# Designing a minibinder for a PRC-barrel domain

A glutamate places its negative charge on a strand of the target, in a site it shares with a phenylalanine and several other nonpolar residues. The target is a PRC-barrel domain-containing protein from Pseudomonadota, possibly a single domain of it, and the binder is an 86-residue minibinder.

Target sequence: MMTPLQPAEITRALLVGKQVFASRNEAVGSVSDVLGSGKSAVIFVELGGLFCAGGKTIELAATDMRIGREENGAIMLETRLTLHDLEMLPEIKL

Starting binder sequence: MSEKFKKIKELIKERLKKYKGISIQENITRLYVIDKKHGLIMLVMLDPNGRILMLNKETEEPKIVFGKSDVEEFLDKLLKEYGLKQ

A model of the two together, with the target as the first chain:
Amino acid sequence: MMTPLQPAEITRALLVGKQVFASRNEAVGSVSDVLGSGKSAVIFVELGGLFCAGGKTIELAATDMRIGREENGAIMLETRLTLHDLEMLPEIKL
Amino acid sequence: MSEKFKKIKELIKERLKKYKGISIQENITRLYVIDKKHGLIMLVMLDPNGRILMLNKETEEPKIVFGKSDVEEFLDKLLKEYGLKQ
């Protein structure tokens, strides 16, 4: 069960490095950066698994994600999009 | 509407072109300012309502661009905060 983060907790310091899941609980990457905070935050996600080089970075609005804590304290982010949908988003080349 | 955003993007690119280590990526609704040492330091967005918004890593609320002076002021603060030199 995931408990939503409060807006004040949606920050770069807390979210960078955290795991991102697509629809159907598919792990798709991790947060590489955050600009802004709270409801205005823009989340940058590096797509890619354990077995590939650093992949595509995409931009998602925090308001388009579910961001919360699991019972064990782990923070994670979820999107309704599929991995295929995420891979079709514009790439930011960092 | 997109003409104003294009002009703002050109203003930013012109102001930042002499700073070594800065690269800029853009599309029709976004401009990303990337510093080699600090990574992504600024985002400029054109939202669906036609507003132009600026964010950096320190911004809690996006800054709305009403005119060129808003951009110049934001850039002044950004360059100072990161100690960016030509």

All structures here, and the direction of every change in binding, come from computation and have not been checked by experiment. Each trial makes one or more replacements in the template, meaning the best binder so far, and is compared with it.

## Trial 1: R30H

Q: What does R30H, on the binder's second strand, do to predicted affinity?

A: Predicted affinity is far lower. In the template, R30 lies against target E59 and forms a salt bridge with it. Histidine is shorter and mostly uncharged, so it probably cannot keep that pairing, and the variant has no reliable modelled position on the target.

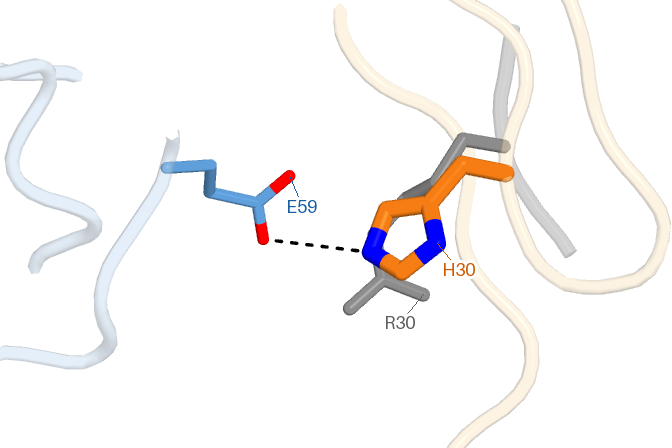
R30H beside target E59, with the old side chain gray, the new one orange and the target's residues blue. Only one of the repeated predictions is pictured each time, with dashes for its possible hydrogen bonds; a bond that most other predictions lack is treated as absent in the text.

## Trial 2: Y32M

Q: How does Y32M, on the same strand, fare?

A: It ranks far worse. Binder Y32 rests on target F44 and I92 and hydrogen bonds to E59. Methionine is nonpolar but offers neither ring nor hydroxyl, which may be why no convincing complex emerges.

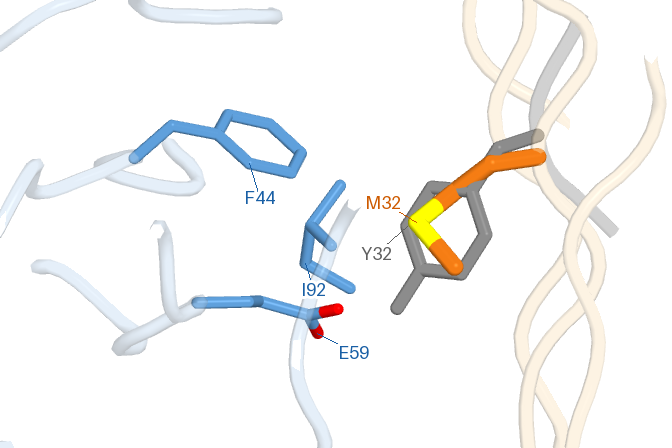
Y32M with target F44, E59 and I92.

## Trial 3: E60N

Q: What follows when E60N removes a charge from a binder loop?

A: Computed binding is about the same, and the template stays. Binder E60 only grazes target S37 and S40, while asparagine makes a backbone hydrogen bond to S37. The charge seems to matter little at this fringe of the interface.

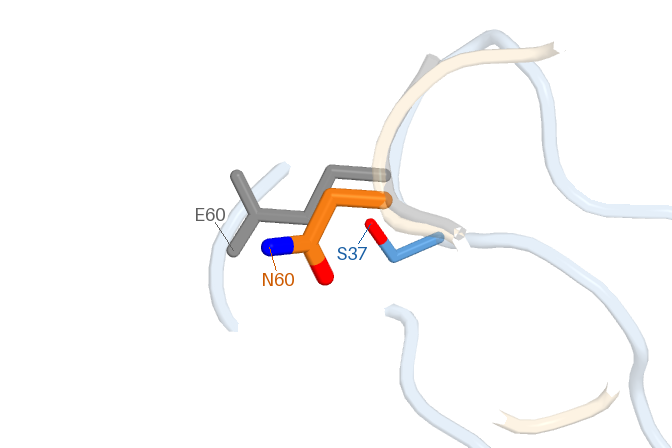
E60N with target S37.

## Trial 4: I34F

Q: Where does I34F, on the second strand, leave the design?

A: It is predicted to bind far worse. Binder I34 touches target L94, and phenylalanine reaches I92 as well. The contacts do not explain the loss, though the larger ring may fit awkwardly against the target's tail.

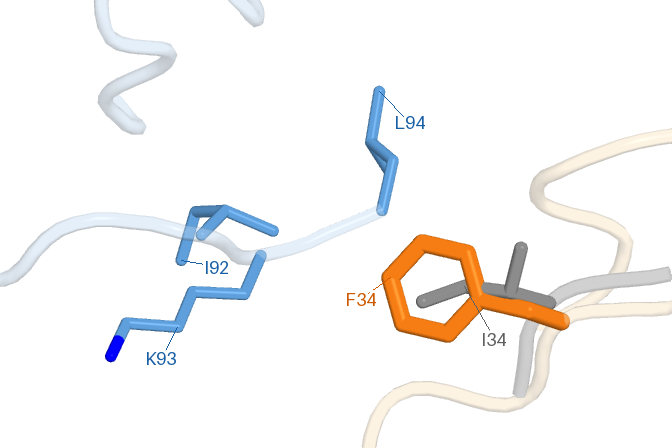
I34F with target I92, K93 and L94.

## Trial 5: R30K

Q: R30K exchanges one positive side chain for another. What is the effect?

A: Computed binding goes down sharply. Where R30 pairs with target E59, lysine leaves the binder without a dependable placement. Charge alone appears insufficient, perhaps because arginine reaches farther and its flat end group suits a carboxylate.

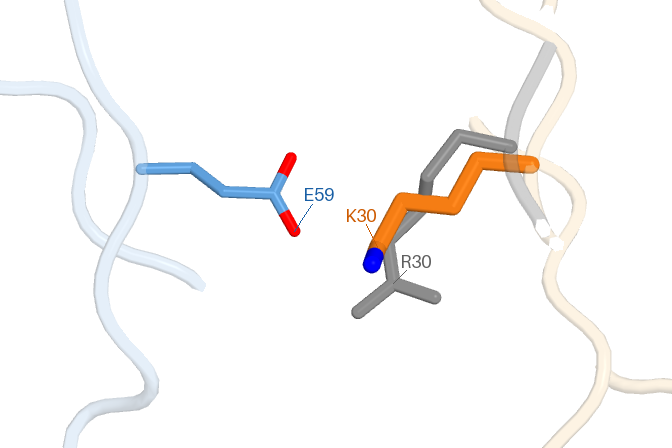
R30K with target E59.

## Trial 6: M45I+K68M

Q: How does M45I+K68M, in the third strand and second helix, compare with the template?

A: The pair ranks worse. Binder M45 sits against target V42, which isoleucine hardly reaches, and position 68 has no lasting target contact before or after. Looser packing at V42 is a plausible cause, but the replacements are not tested separately.

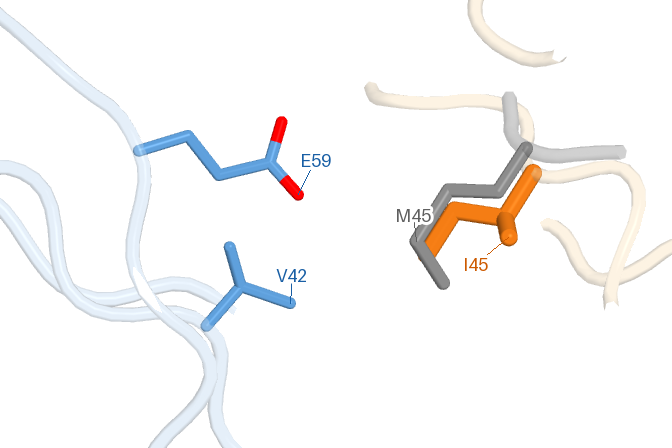
M45I with target V42 and E59.

## Trial 7: M45W

Q: What happens with M45W alone?

A: It is predicted to weaken binding. Tryptophan loses methionine's contact with target V42 and finds no steady substitute. Elsewhere, binder L55 meets target G36 and binder E61 hydrogen bonds to target S40, without making up the difference. A flexible, unbranched side chain may fit here more easily.

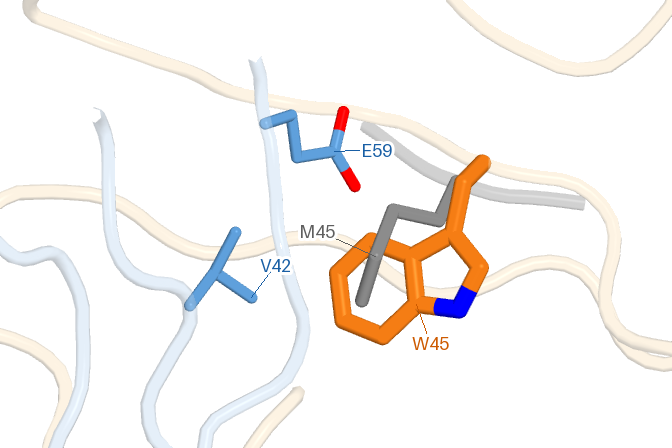
M45W with target V42 and E59.

## Trial 8: L55V

Q: How does L55V, on the fourth strand, affect the prediction?

A: Predicted affinity is much lower. Both leucine and valine touch target L35, so the contacts leave the drop unexplained. The shorter valine may fill the space less completely.

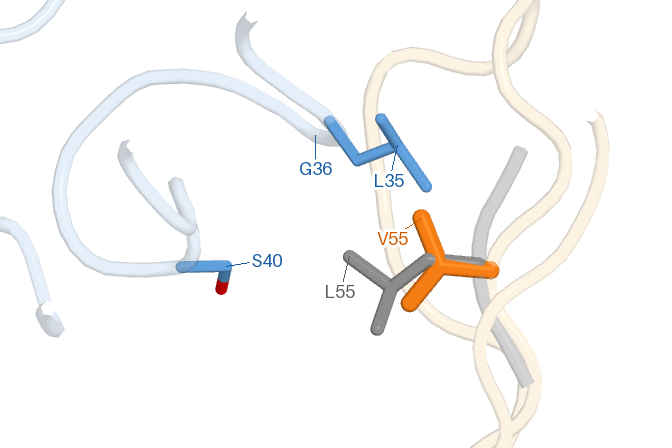
L55V with target L35, G36 and S40.

## Trial 9: Q25E

Q: What comes of Q25E, on the first strand?

A: The variant is predicted to bind worse. Binder Q25 touches target I92 and hydrogen bonds to the backbone of K93. Glutamate merely rests against K93, and binder L55 loses target L35. A likely reason is that glutamine's amide can donate a hydrogen bond, whereas a carboxylate cannot.

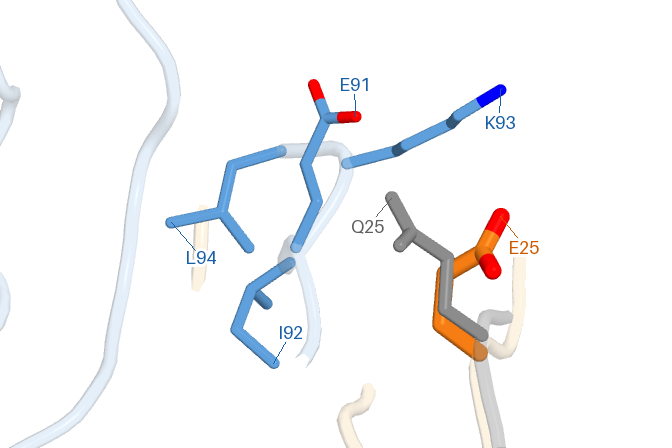
Q25E with target E91, I92, K93 and L94.

## Trial 10: I34Y

Q: I34Y puts a ring with a hydroxyl on the second strand. How does it rank?

A: It ranks far worse. The template's I34 meets target L94, but with tyrosine the binding arrangement is uncertain. Together with I34F, this suggests that the position does not readily accept an aromatic ring.

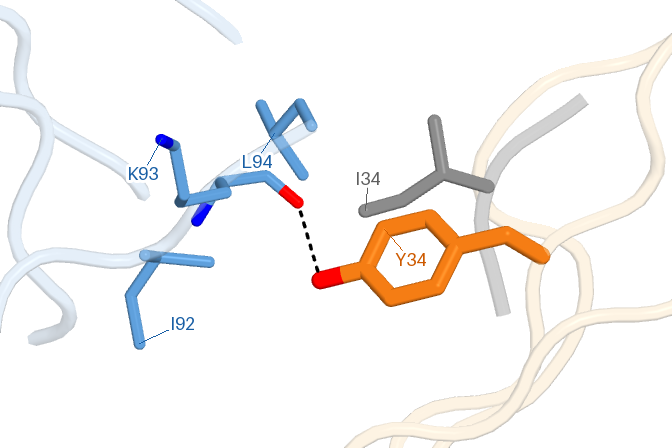
I34Y with target I92, K93 and L94.

## Trial 11: R30Y+M45R

Q: What does R30Y+M45R, which moves an arginine from the second strand to the third, do?

A: Computed binding goes down steeply. The replacements remove the side chains that meet target E59 and V42, and no trustworthy complex is modelled. The new arginine apparently cannot stand in for the old one, though each replacement's share of the loss is unknown.

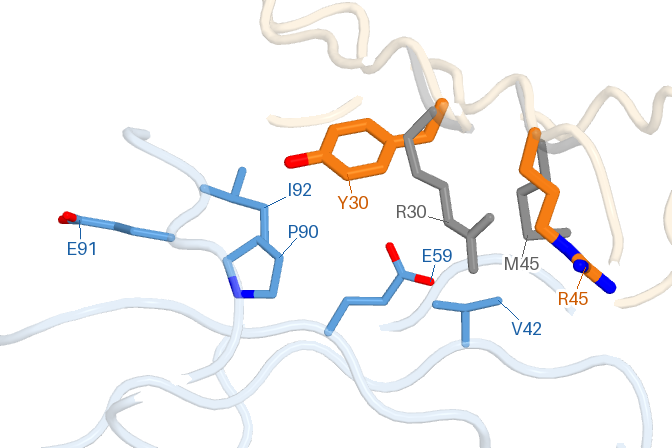
R30Y+M45R laid onto the template's pose, with target V42, E59, P90, E91 and I92.

## Trial 12: Y32A

Q: What is the outcome of Y32A?

A: It is predicted to weaken binding greatly. Alanine has no ring to cover target F44 and I92 and no hydroxyl for E59, and the binder's placement becomes doubtful. As with Y32M, the inference is that this partly nonpolar, partly charged patch suits tyrosine.

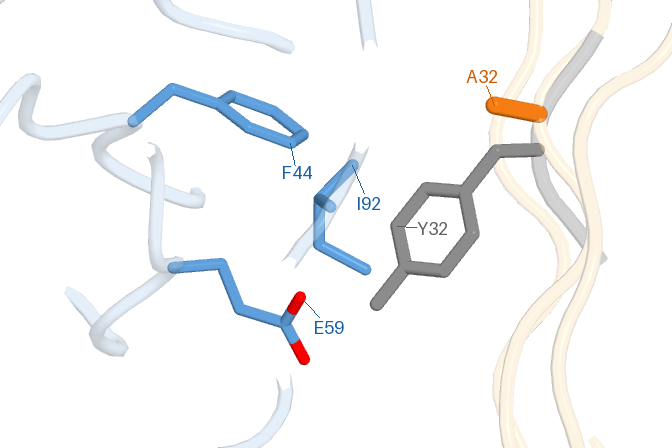
Y32A with target F44, E59 and I92.

## Trial 13: N56S+E60I

Q: How does N56S+E60I, in the fourth strand and the loop after it, fare?

A: Predicted affinity is higher, and this variant becomes the template. Serine keeps the backbone-to-backbone hydrogen bond that binder N56 makes with target G36, a bond that needs no particular side chain. Binder I60 only brushes target S37, and binder M45 loses its contact with target V42. These changes do not explain the gain, and neither replacement can be credited alone.

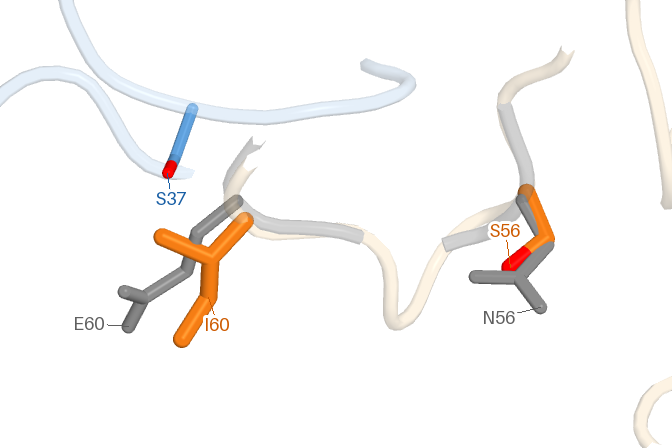
N56S+E60I with target S37.

## Trial 14: L40P

Q: What does L40P, on the third strand, do to the new template?

A: The design is predicted to bind better, so L40P joins N56S+E60I in the template. Leucine touches target L35 and F44, whereas proline keeps F44 and meets D33 and L94. Binder L55 also parts from target L35. Proline often disrupts strands, but here its compact, rigid ring may let the binder settle closer to the target's tail.

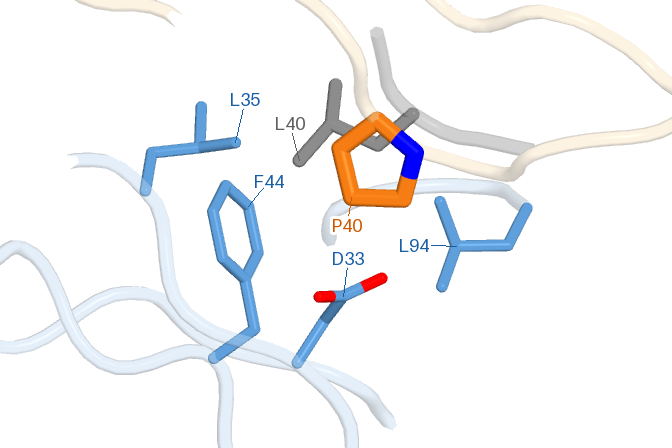
L40P with target D33, L35, F44 and L94.

## Trial 15: L31G+I60E

Q: L31G+I60E alters the second strand and restores the loop's glutamate. Where does it rank?

A: It ranks about level with the template and is not carried forward. Binder position 31 has no steady target contact either way, while E60 makes a backbone hydrogen bond to target S37, which isoleucine only skims. Like E60N, this suggests that position 60 is tolerant, although the paired replacements could offset each other.

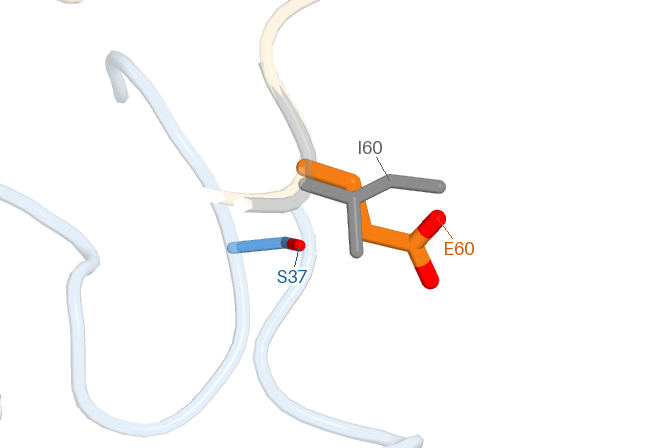
I60E with target S37.

## Trial 16: N27M+Y32V

Q: What follows from N27M+Y32V, in the first and second strands?

A: Computed binding goes down. Binder M27 gains a contact with target P90 that asparagine lacks. V32 still touches target F44 and I92 but loses tyrosine's packing and hydrogen bond with E59. That loss is the likelier cause, given the other replacements of Y32, but this trial does not isolate it.

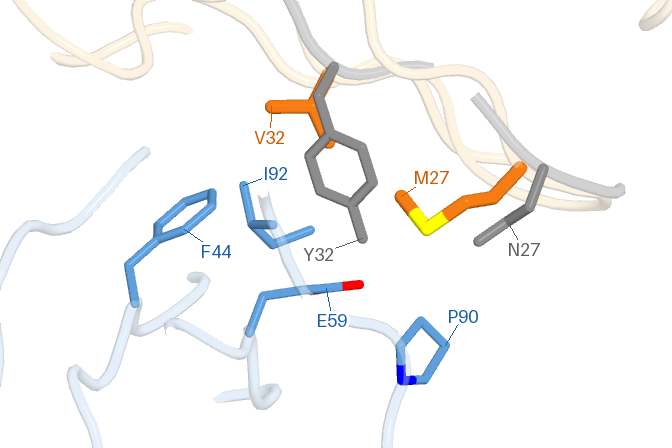
N27M+Y32V with target F44, E59, P90 and I92.

## Trial 17: D35H

Q: How does D35H, on the second strand, compare with the template?

A: Predicted affinity is essentially unchanged, and the template stays. Neither aspartate nor histidine at this binder position keeps contact with the target, which probably explains the indifference.

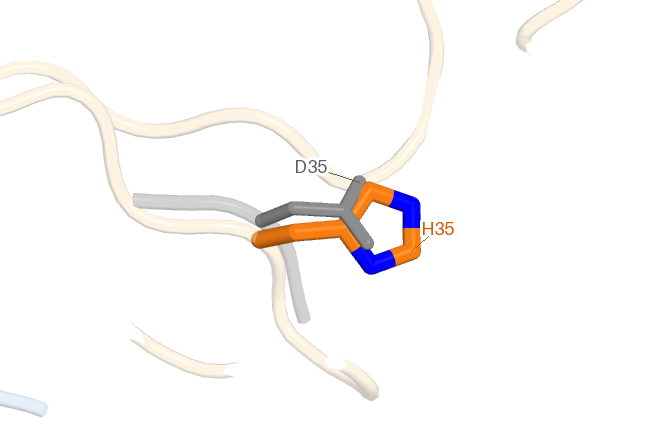
D35H, with no target residue near enough to draw.

## The final design

The best design overall is the template from trial 14, carrying L40P+N56S+E60I. It ranks far better than the starting binder, and its interface is predicted with confidence.

Final binder sequence: MSEKFKKIKELIKERLKKYKGISIQENITRLYVIDKKHGPIMLVMLDPNGRILMLSKETIEPKIVFGKSDVEEFLDKLLKEYGLKQ

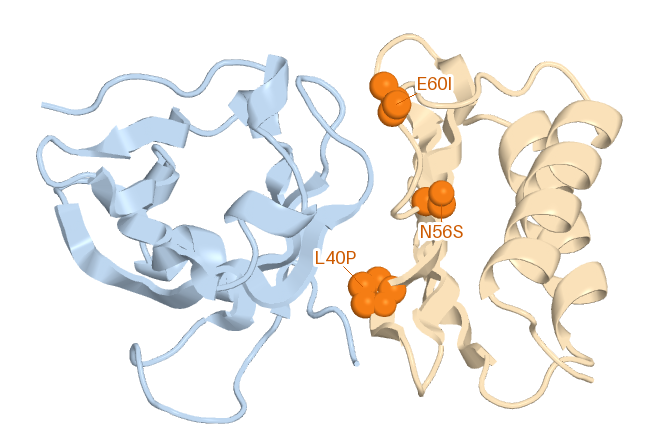
The whole final complex, with the target pale blue, the binder pale orange and the side chains of L40P+N56S+E60I as orange spheres.

## What this target wants from a binder

The predictions favor a binder that meets target E59 with both an arginine at position 30 and a tyrosine at position 32. The arginine supplies a salt bridge, while the tyrosine adds a hydrogen bond and covers target F44 and I92. Along the target's tail, they favor glutamine at binder position 25, which in the final model hydrogen bonds to the backbone of target E91 and K93, and isoleucine at position 34 against target L94.

Nonpolar side chains carry much of the remaining interface. Proline is preferred to leucine at binder position 40, against target D33, F44 and L94, and binder L43 and L55 both end up on target V42. Binder S56 pairs its backbone with target G36. Binder K57 forms a salt bridge with target D33 despite lying near the positive R12, and binder P62 rests on target S40, but no trial tests L43, K57 or P62.

The predictions argue against replacing binder R30, even with lysine, and against giving up Y32. They also disfavor an aromatic ring at position 34, glutamate at 25, valine at 55 and tryptophan at 45. Binder positions 35 and 60, which have little contact with the target, appear to leave the most freedom.